The target is ribose 1,5-bisphosphate phosphokinase PhnN from Actinomycetes.

Target sequence: MTSPPEPESTGTDRAPSHRVGPGTFVAVVGGSGVGKDSVLGYARDRAAGVAFVQRVITRSPGTGEDSQHLTGAQFAAVADSGGFASTWQAHGLSYGLPISVDAVIRGGGIAIANVSRTVLGGLAARYEHLRVVRVSVSPDVRRVRLAARGREAEHDIAARLDRADPAPDTSADLEIVNNGTIAEAGELLLDFLRELRRQVGTD

Starting minibinder sequence: MSEKELKIAALYAIYSSNLEEIAKNMGVNLSDFEEFFKKYGEEYKKKAAEAKNQEEIEKLADEFAEFLKEFLKR

Backbone model:
């Protein structure tokens, strides 16, 4: 077991990856309108022994989402202090995973969060064990669900459909096709998390 | 806790409504932390709500971090 399979730093060698472990981070990704938050919510209500990470978002208060809201200046202060494990921007907002995620992973636990695909590379570099769960829907279902949300500008719907669904080039440890009920999709996530718990020790 | 970790905890404490999670993350008793926060933290929460830029926010966090440091010594 001595050495080699250091994921990132075998070459220069002096600084092998100081990735956080031995726990596992589970990144949930997927396009708009695929139901990621609903699937996560279903699992949160039913899973034991998994930390469902509350994201930090710079959106105004009043959302029904289980997130912590900061202003842009507050977000920047937390970021500059090292208070986030990961951050990304989308739609004029900033998103962050609290640094407490690292403590869960160091303790040998499992942390799960809805994240942008853009941070998967950084998360893989940060954590010894990363699992990727992709939530998707068929193109027809996605189109219907995006249109049914009704409040969006029509040109925005076309732009969203023109953006590549993440499906083609994403390597995922689990793919959940959410064409049916939330319970069907949620049970797939629960089975995955339960199996992961059996594999991951308390270390 | 390091000075950096104390500042992070202070920032989350003065902007979060979830004192339970913060107490858990610091490894302290919730009732003790709530009593401490009522006595020392509410003033900083009010000041933080009025802060207009990042510099003011960080200054308030540094000040409250000193109170947290004393609390953790108990």
């Amino acid at each position: 077991m001595t050495s080699p399979p250091e994921p990132e730093s075998t070459g220069t060698d002096r600084a092998p990856s100081h990735r956080v472990g031995p726990g596992t981070f589970v990144a949930v990704v997927g396009g708009s309108g695929v139901g990621k938050d609903s699937v996560l919510g279903y699992a949160r209500d039913r899973a034991a022994g998994v930390a469902f990470v509350q994201r930090v978002i710079t959106r105004s208060p009043g959302t029904g989402e289980d997130s912590q809201h900061l202003t842009g200046a507050q977000f920047a202060a937390v970021a500059d202090s090292g208070g986030f494990a990961s951050t990304w921007q989308a739609h004029g907002l900033s998103y962050g995973l609290p640094i407490s995620v690292d403590a869960v992973i160091r303790g040998g636990g499992i942390a799960i969060a809805n994240v942008s695909r853009t941070v998967l590379g950084g998360l893989a570099a940060r954590y010894e064990h990363l699992r990727v769960v992709r939530v998707s829907v068929s193109p027809d279902v996605r189109r219907v669900r995006l249109a049914a949300r009704g409040r969006e500008a029509e040109h925005d719907i076309a732009a969203r459909l023109d953006r590549a669904d993440p499906a083609p080039d994403t390597s995922a440890d689990l793919e959940i096709v959410n064409n049916g009920t939330i319970a069907e999709a949620g049970e797939l996530l629960l089975d995955f998390l339960r199996e992961l718990r059996r594999q991951v020790g308390t270390d | 806790m390091s000075e950096k970790e104390l500042k992070i905890a202070a920032l989350y404490a003065i902007y979060s409504s979830n004192l339970e999670e913060i107490a858990k993350n610091m490894g302290v008793n919730l009732s003790d932390f709530e009593e401490f926060f009522k006595k020392y933290g509410e003033e900083y929460k009010k000041k933080a709500a009025e802060a207009k830029n990042q510099e003011e926010i960080e200054k308030l966090a540094d000040e409250f971090a000193e109170f947290l440091k004393e609390f953790l010594k108990r």

All structures and binding outcomes here are computed predictions, and none is measured in an experiment.

Does Gln54→Leu damage predicted binding to the target? In the starting design, the initial reference, Gln54 sits on the binder's fourth helix, where it lies against target Ala76 and Ala77 and hydrogen bonds to Asp80.

Result: It does; predicted binding suffers badly. The mutant cannot be placed reliably on the target, so its contacts are unknown. Leucine has no polar tip and branches closer to the backbone than glutamine, a shape that may fit poorly against the target's helix. The starting design remains the reference.

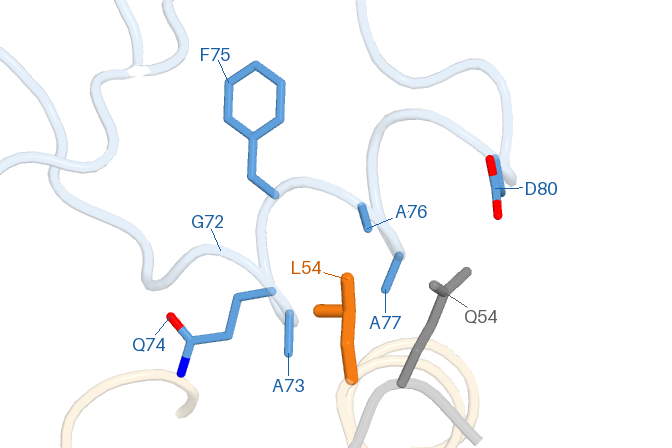
Gln54→Leu laid onto the reference pose near target Ala76, Ala77 and Asp80, with the old side chain gray, the new one orange and target residues blue. In every panel, a dashed line is a polar contact in that particular model; the text goes by what most predictions agree on, which may be fewer bonds.

Is predicted binding lower or higher after Ser16→Gly/Ser17→Phe? Both serines lie in a binder loop, where Ser16 grazes target Gln68 and Ser17 makes no lasting contact.

Result: Higher. Phe17 settles against target Val56, Gln68 and Leu70, while Gly16 stays clear. Binder Tyr15 gains a hydrogen bond to the backbone of target Gln74, and binder Ile57 loses touch with target Ala77. The ring probably covers a partly hydrophobic patch, and glycine may help the loop bend, but their contributions cannot be separated. Both mutations enter the reference.

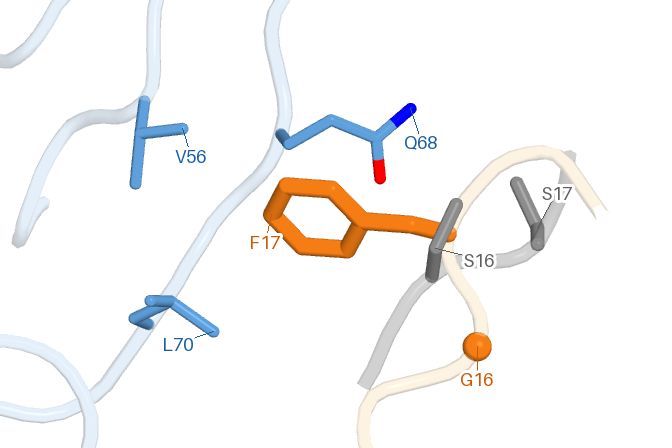
Ser16→Gly/Ser17→Phe near target Val56, Gln68 and Leu70, with the earlier binder laid onto the new pose.

Asn53→Thr: good idea or bad idea for modelled binding? Asn53, in the loop before the binder's fourth helix, only brushes target Ala73.

Result: Good idea; predicted affinity rises. Thr53 is just as lightly engaged, but contacts shift elsewhere. Binder Tyr12 gains a hydrogen bond to the backbone of target Ile99, and binder Ile57 regains target Ala77. Binder Tyr15 trades its bond to target Gln74 for one between its own backbone and target Gln68, and both tyrosines leave target Val78. The effect seems indirect, perhaps through the way threonine sets the start of the helix. Thr53 is carried forward.

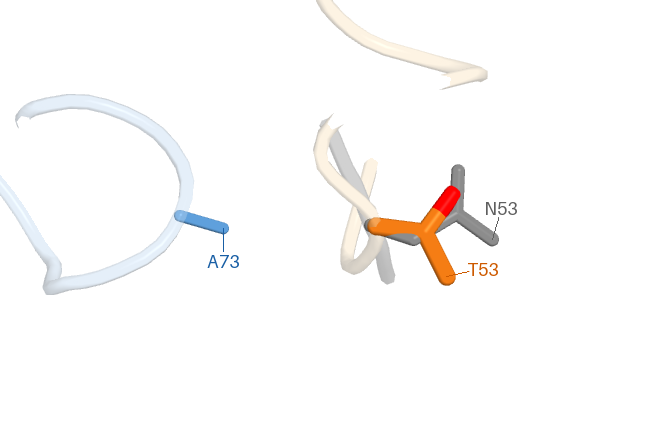
Asn53→Thr beside target Ala73.

Is the binder predicted to bind better or worse after Ile8→Met? Ile8, on its first helix, rests against target Ser81, Gly82 and Gly83.

Result: Much worse, according to the prediction, and no dependable bound arrangement emerges. The target's glycines present a surface made mostly of backbone, which may suit a compact, branched side chain better than long, flexible methionine. The reference keeps Ile8.

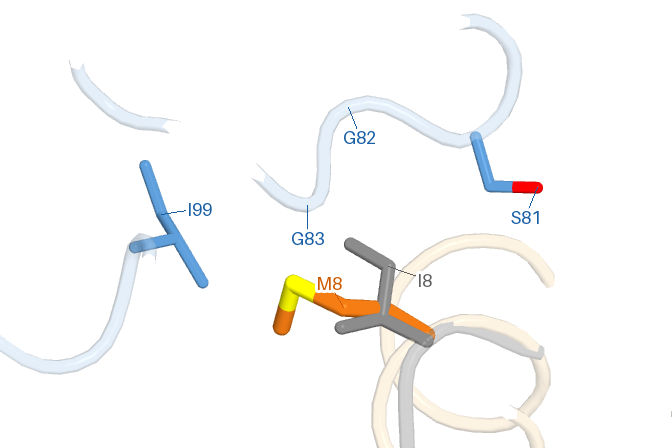
Ile8→Met with target Ser81, Gly82, Gly83 and Ile99.

Does Tyr15→Leu weaken the computed interaction between binder and target? Tyr15, on the first helix, leans on target Leu70 and Gln74, and its backbone hydrogen bonds to target Gln68.

Result: No, the predicted interaction tightens. Leu15 still meets Leu70 and Gln74, though without the bond to Gln68. Binder Tyr12 now presses against target Ile99, the backbone of binder Ala48 bonds to target Gln74, and binder Leu11 parts from target Val78. The smaller leucine may preserve the hydrophobic contact while letting its neighbours sit closer. This mutant becomes the reference.

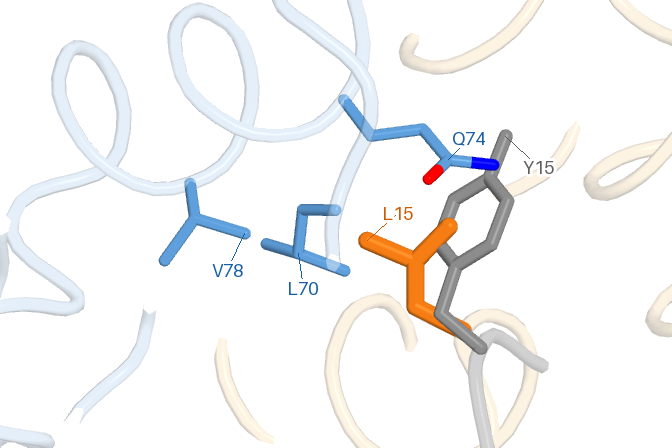
Tyr15→Leu with target Leu70, Gln74 and Val78.

Does Gln54→Met harm modelled binding? In the reference, Gln54 still contacts target Ala76 and Ala77 and hydrogen bonds to Asp80.

Result: It doesn't; predicted binding is stable. Met54 lies against all three residues without a hydrogen bond, and binder Glu58 also comes to rest on Asp80. The bond therefore looks dispensable, which suggests that leucine's trouble here is its shape, since glutamine and methionine share a slender stem. The reference keeps Gln54.

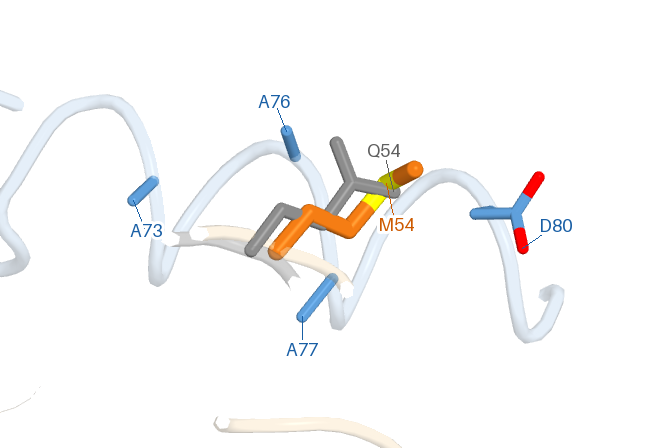
Gln54→Met facing target Ala73, Ala76, Ala77 and Asp80.

Is computed binding lower or higher after Ala48→Ile? Ala48, on the binder's third helix, hydrogen bonds to target Gln74 through its backbone.

Result: Neither; the prediction is essentially the same. Ile48 keeps the bond, which needs no particular side chain, and its extra bulk apparently finds nothing to cover. Binder Leu11 and Tyr12 pick up target Val78, while Tyr12 lets go of target Ile99. The mutation is not kept.

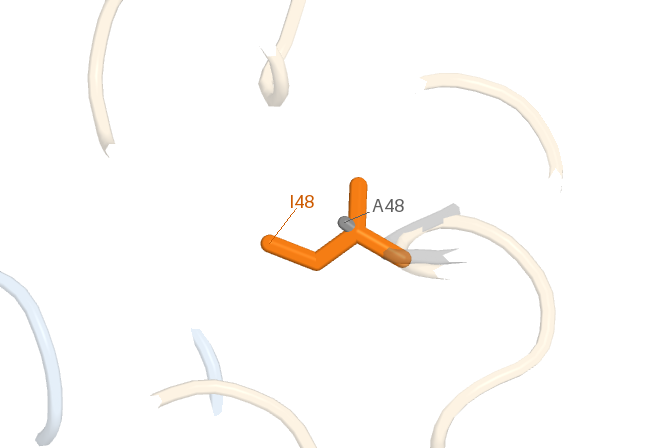
Ala48→Ile, with no target residue near enough to be drawn.

Is Lys52→Phe a good idea or a bad idea for predicted binding? Lys52 sits in a binder loop and just skims target Ala73.

Result: Neither, really. Modelled binding holds steady. Phe52 also only skims Ala73, so the position is probably too peripheral for a ring to help. Binder Tyr12 exchanges its contacts with target Ile99 for one with Val78. Lys52 stays.

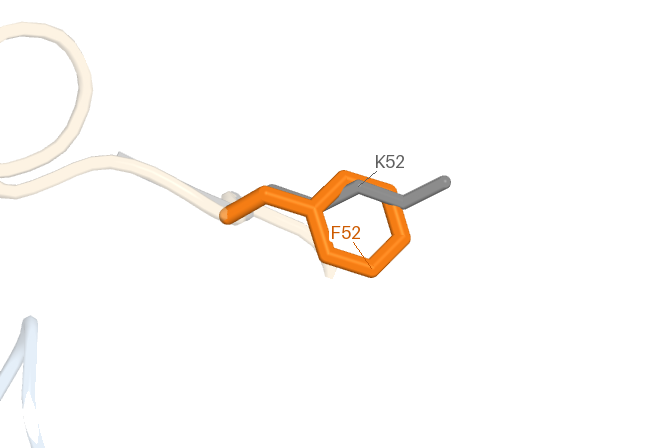
Lys52→Phe, with no target residue within drawing distance.

Is the binder predicted to bind better or worse after Ile57→Val? Ile57, on the fourth helix, lies across target Ala73, Gln74 and Ala77.

Result: Neither; binding is expected to be similar. Valine, one carbon smaller, loses Ala73 but holds Gln74 and Ala77, which appears to be enough. The backbone of binder Leu15 gains a hydrogen bond to target Gln68. The reference is unchanged.

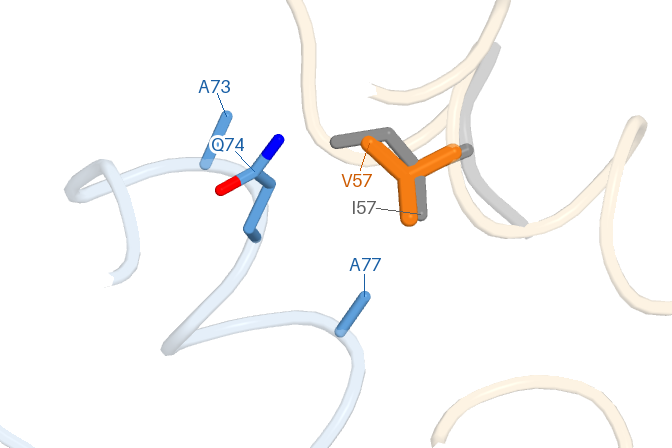
Ile57→Val opposite target Ala73, Gln74 and Ala77.

Does Asn25→Glu weaken the predicted interaction? Asn25, on the binder's second helix, has only glancing contact with target Ser100 and Ala103.

Result: No, the computed interaction is essentially unaffected. Glu25 makes the same faint contacts. Both target residues are uncharged, so the added negative charge likely stays in water with little to attract or repel. Asn25 is retained.

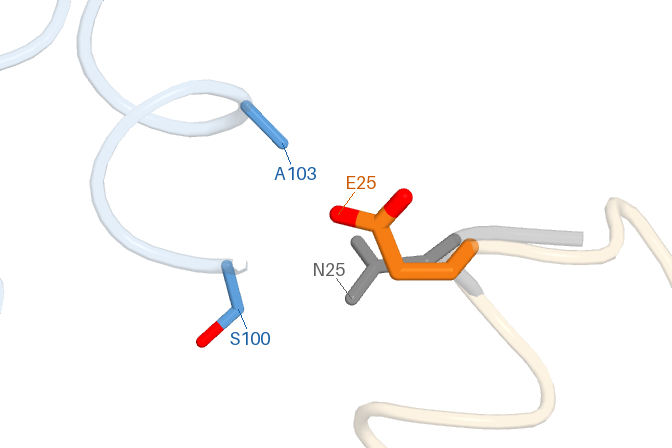
Asn25→Glu near target Ser100 and Ala103.

Is Ala49→Val expected to damage binding? Ala49, on the binder's third helix, scarcely reaches target Gln74.

Result: No; binding is predicted to be stable. Val49 engages Gln74 just as lightly, so its added methyl groups presumably bury little target surface. The reference keeps Ala49.

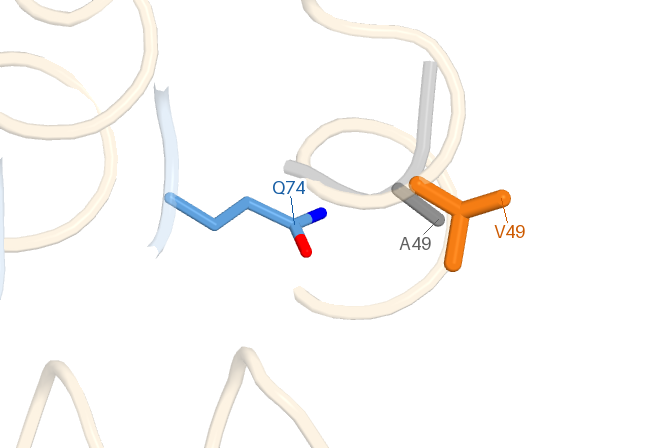
Ala49→Val near target Gln74.

Is modelled binding lower or higher after Lys4→His? Lys4, early in the binder's first helix, grazes target Ser81 and Gly82.

Result: Neither; computed binding is about the same. His4 forms a hydrogen bond to the backbone of Ser81. At the rim of an interface, such a bond may do little more than replace one with water. The mutation is not carried forward.

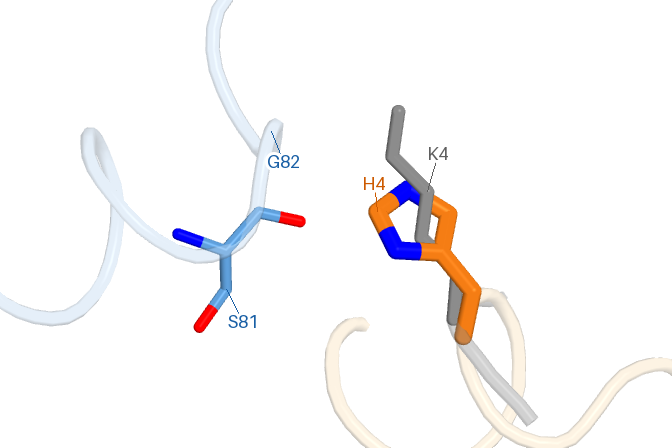
Lys4→His beside target Ser81 and Gly82.

Ile57→Tyr: good idea or bad idea for computed binding? This places an aromatic ring where the binder's isoleucine meets target Ala73, Gln74 and Ala77.

Result: Neither, really. Predicted affinity holds level. Tyr57 touches Ala73 and Gln74 and hydrogen bonds to the latter, but gives up Ala77. Binder Ala48 loses its own bond to Gln74, and binder Tyr12 moves from target Ile99 to Val78. Gains and losses plausibly cancel, and Ile57 stays.

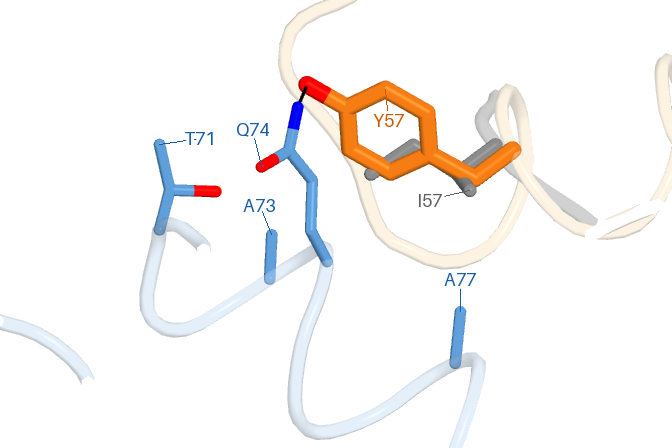
Ile57→Tyr with target Thr71, Ala73, Gln74 and Ala77.

Would the binder be expected to bind better or worse after Tyr12→Gly? Tyr12, on the first helix, sits against target Pro98 and Ile99 and hydrogen bonds to the backbones of target Gly83 and Ile99.

Result: Neither; predicted binding is similar, although Gly12 keeps none of these contacts and binder Glu58 leaves target Ala77. Meanwhile binder Phe17 reaches target Val78, binder Glu21 hydrogen bonds to target Ser100, and the backbone of binder Leu15 bonds to target Gln68. These gains may compensate, so a well-connected residue need not be an essential one. The reference retains Tyr12.

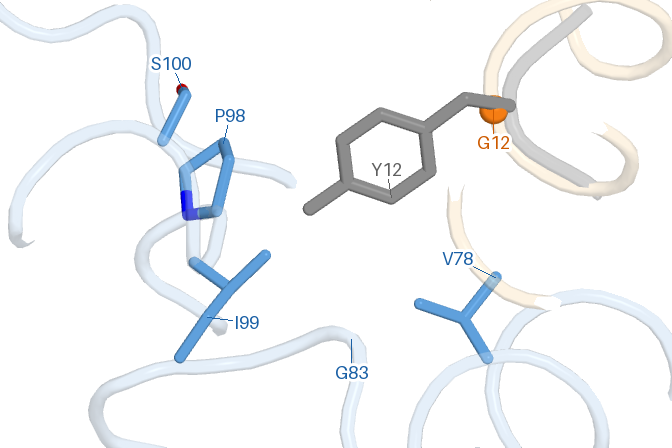
Tyr12→Gly among target Val78, Gly83, Pro98, Ile99 and Ser100.

Does Glu58→Leu weaken the predicted interaction? Glu58, on the binder's fourth helix, touches target Ala77 and lies close to target Asp80, which is also negatively charged.

Result: No, the modelled interaction hardly changes. Leu58 keeps the Ala77 contact and removes the pairing of like charges, while binder Gln54 loses its hydrogen bond to Asp80. Any repulsion may be mild to begin with, or its relief may be offset. Glu58 remains.

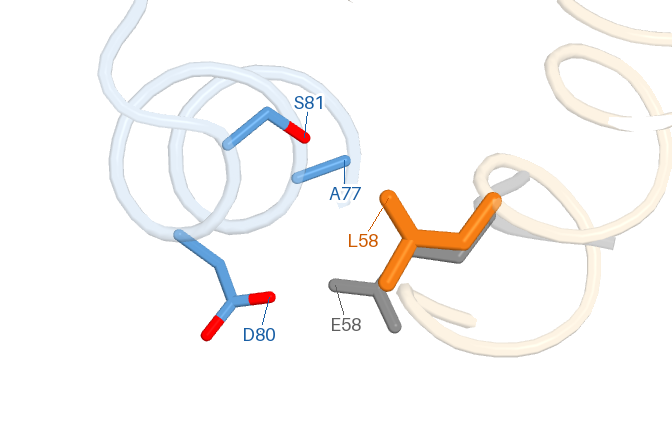
Glu58→Leu near target Ala77, Asp80 and Ser81.

Does Leu15→Glu/Glu21→Ala damage computed binding? Binder Leu15 nestles against target Leu70 and Gln74, while Glu21, on the binder's second helix, only brushes target Ser100.

Result: It does; predicted binding drops sharply. Glu15 still meets both residues and even hydrogen bonds to Gln74, while Ala21 makes no lasting contact. Binder Leu11 and Tyr12 gain target Val78, but binder Ile8 loses target Gly82, and Tyr12 no longer presses on target Ile99. Stripping water from a charge beside hydrophobic Leu70 is a likely cost, although neither mutation is tested alone. Both are discarded.

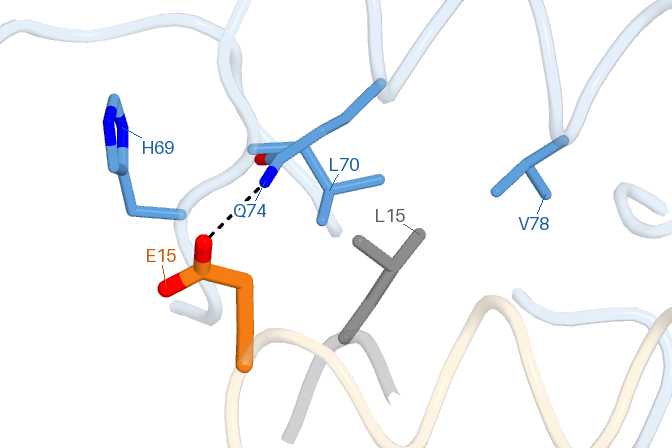
Leu15→Glu with target His69, Leu70, Gln74 and Val78.

Is modelled binding lower or higher after Ile8→Val/Glu21→His? Binder Ile8 covers target Ser81, Gly82 and Gly83, and binder Glu21 just reaches target Ser100.

Result: Neither; it is predicted to be essentially the same. Val8 holds Ser81 and Gly83 but not Gly82, and His21 has no settled contact. Valine branches next to the backbone as isoleucine does, which may explain why it is tolerated where methionine is not. Losing Glu21 without apparent cost also points toward Glu15 as the previous mutant's problem. The reference stands.

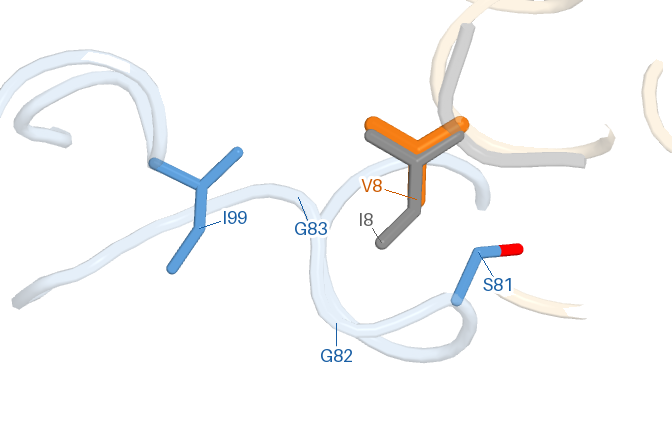
Ile8→Val with target Ser81, Gly82, Gly83 and Ile99.

Is Asn25→Trp/Thr53→Tyr a good idea or a bad idea for predicted binding? Binder Asn25 lightly touches target Ser100 and Ala103, as binder Thr53 does target Ala73.

Result: Neither, really. Computed binding holds steady. Trp25 lies against target Ile99 and Ser100, while Tyr53 still only grazes Ala73. Binder Ile8 gains contact with Ile99 as binder Tyr12 stops resting on it, and binder Leu11 gains target Val78. The large rings may redistribute contact more than they add to it. Neither is kept.

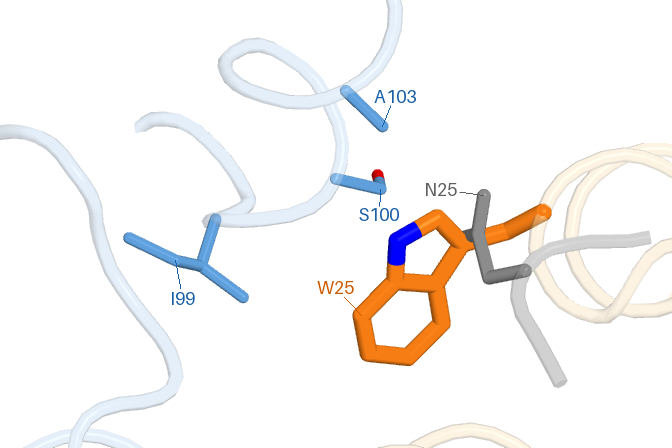
Asn25→Trp near target Ile99, Ser100 and Ala103.

The best design overall carries Tyr15→Leu/Ser16→Gly/Ser17→Phe/Asn53→Thr. It is predicted to bind far better than the starting design, with a confidently modelled interface.

Its sequence: MSEKELKIAALYAILGFNLEEIAKNMGVNLSDFEEFFKKYGEEYKKKAAEAKTQEEIEKLADEFAEFLKEFLKR

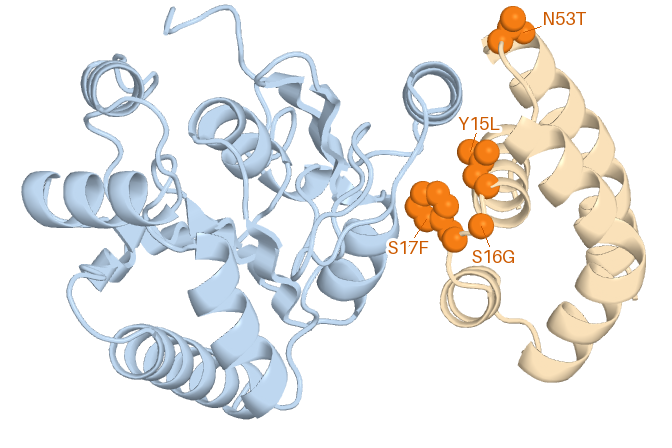
The whole final complex, with the target pale blue, the binder pale orange and the side chains that differ from the start as orange spheres.

What does this target want from a binder? The predictions favor well-fitted, mostly nonpolar side chains along the target helix from Ala73 to Ser81 and the loops on either side. At binder position 8, they favor compact, branched isoleucine or valine against target Ser81 to Gly83. Around target Leu70, they prefer leucine to tyrosine at binder position 15, and Gly16 with Phe17, judged as a pair, to two serines. Threonine at binder position 53 improves on asparagine, apparently indirectly.

Facing the target helix, binder position 54 accepts slender glutamine or methionine, and position 57 accepts isoleucine, valine or tyrosine. Binder Leu11 also contacts this helix but is never varied. Binder Tyr12, Ala48 and Glu58 belong to the interface yet tolerate the replacements tried.

The predictions argue against methionine at binder position 8, leucine at 54 and, most likely, a negative charge at 15. Extra bulk or an added hydrogen bond at the rim brings no predicted gain, so fit at the central positions appears to matter more than simply making more contacts.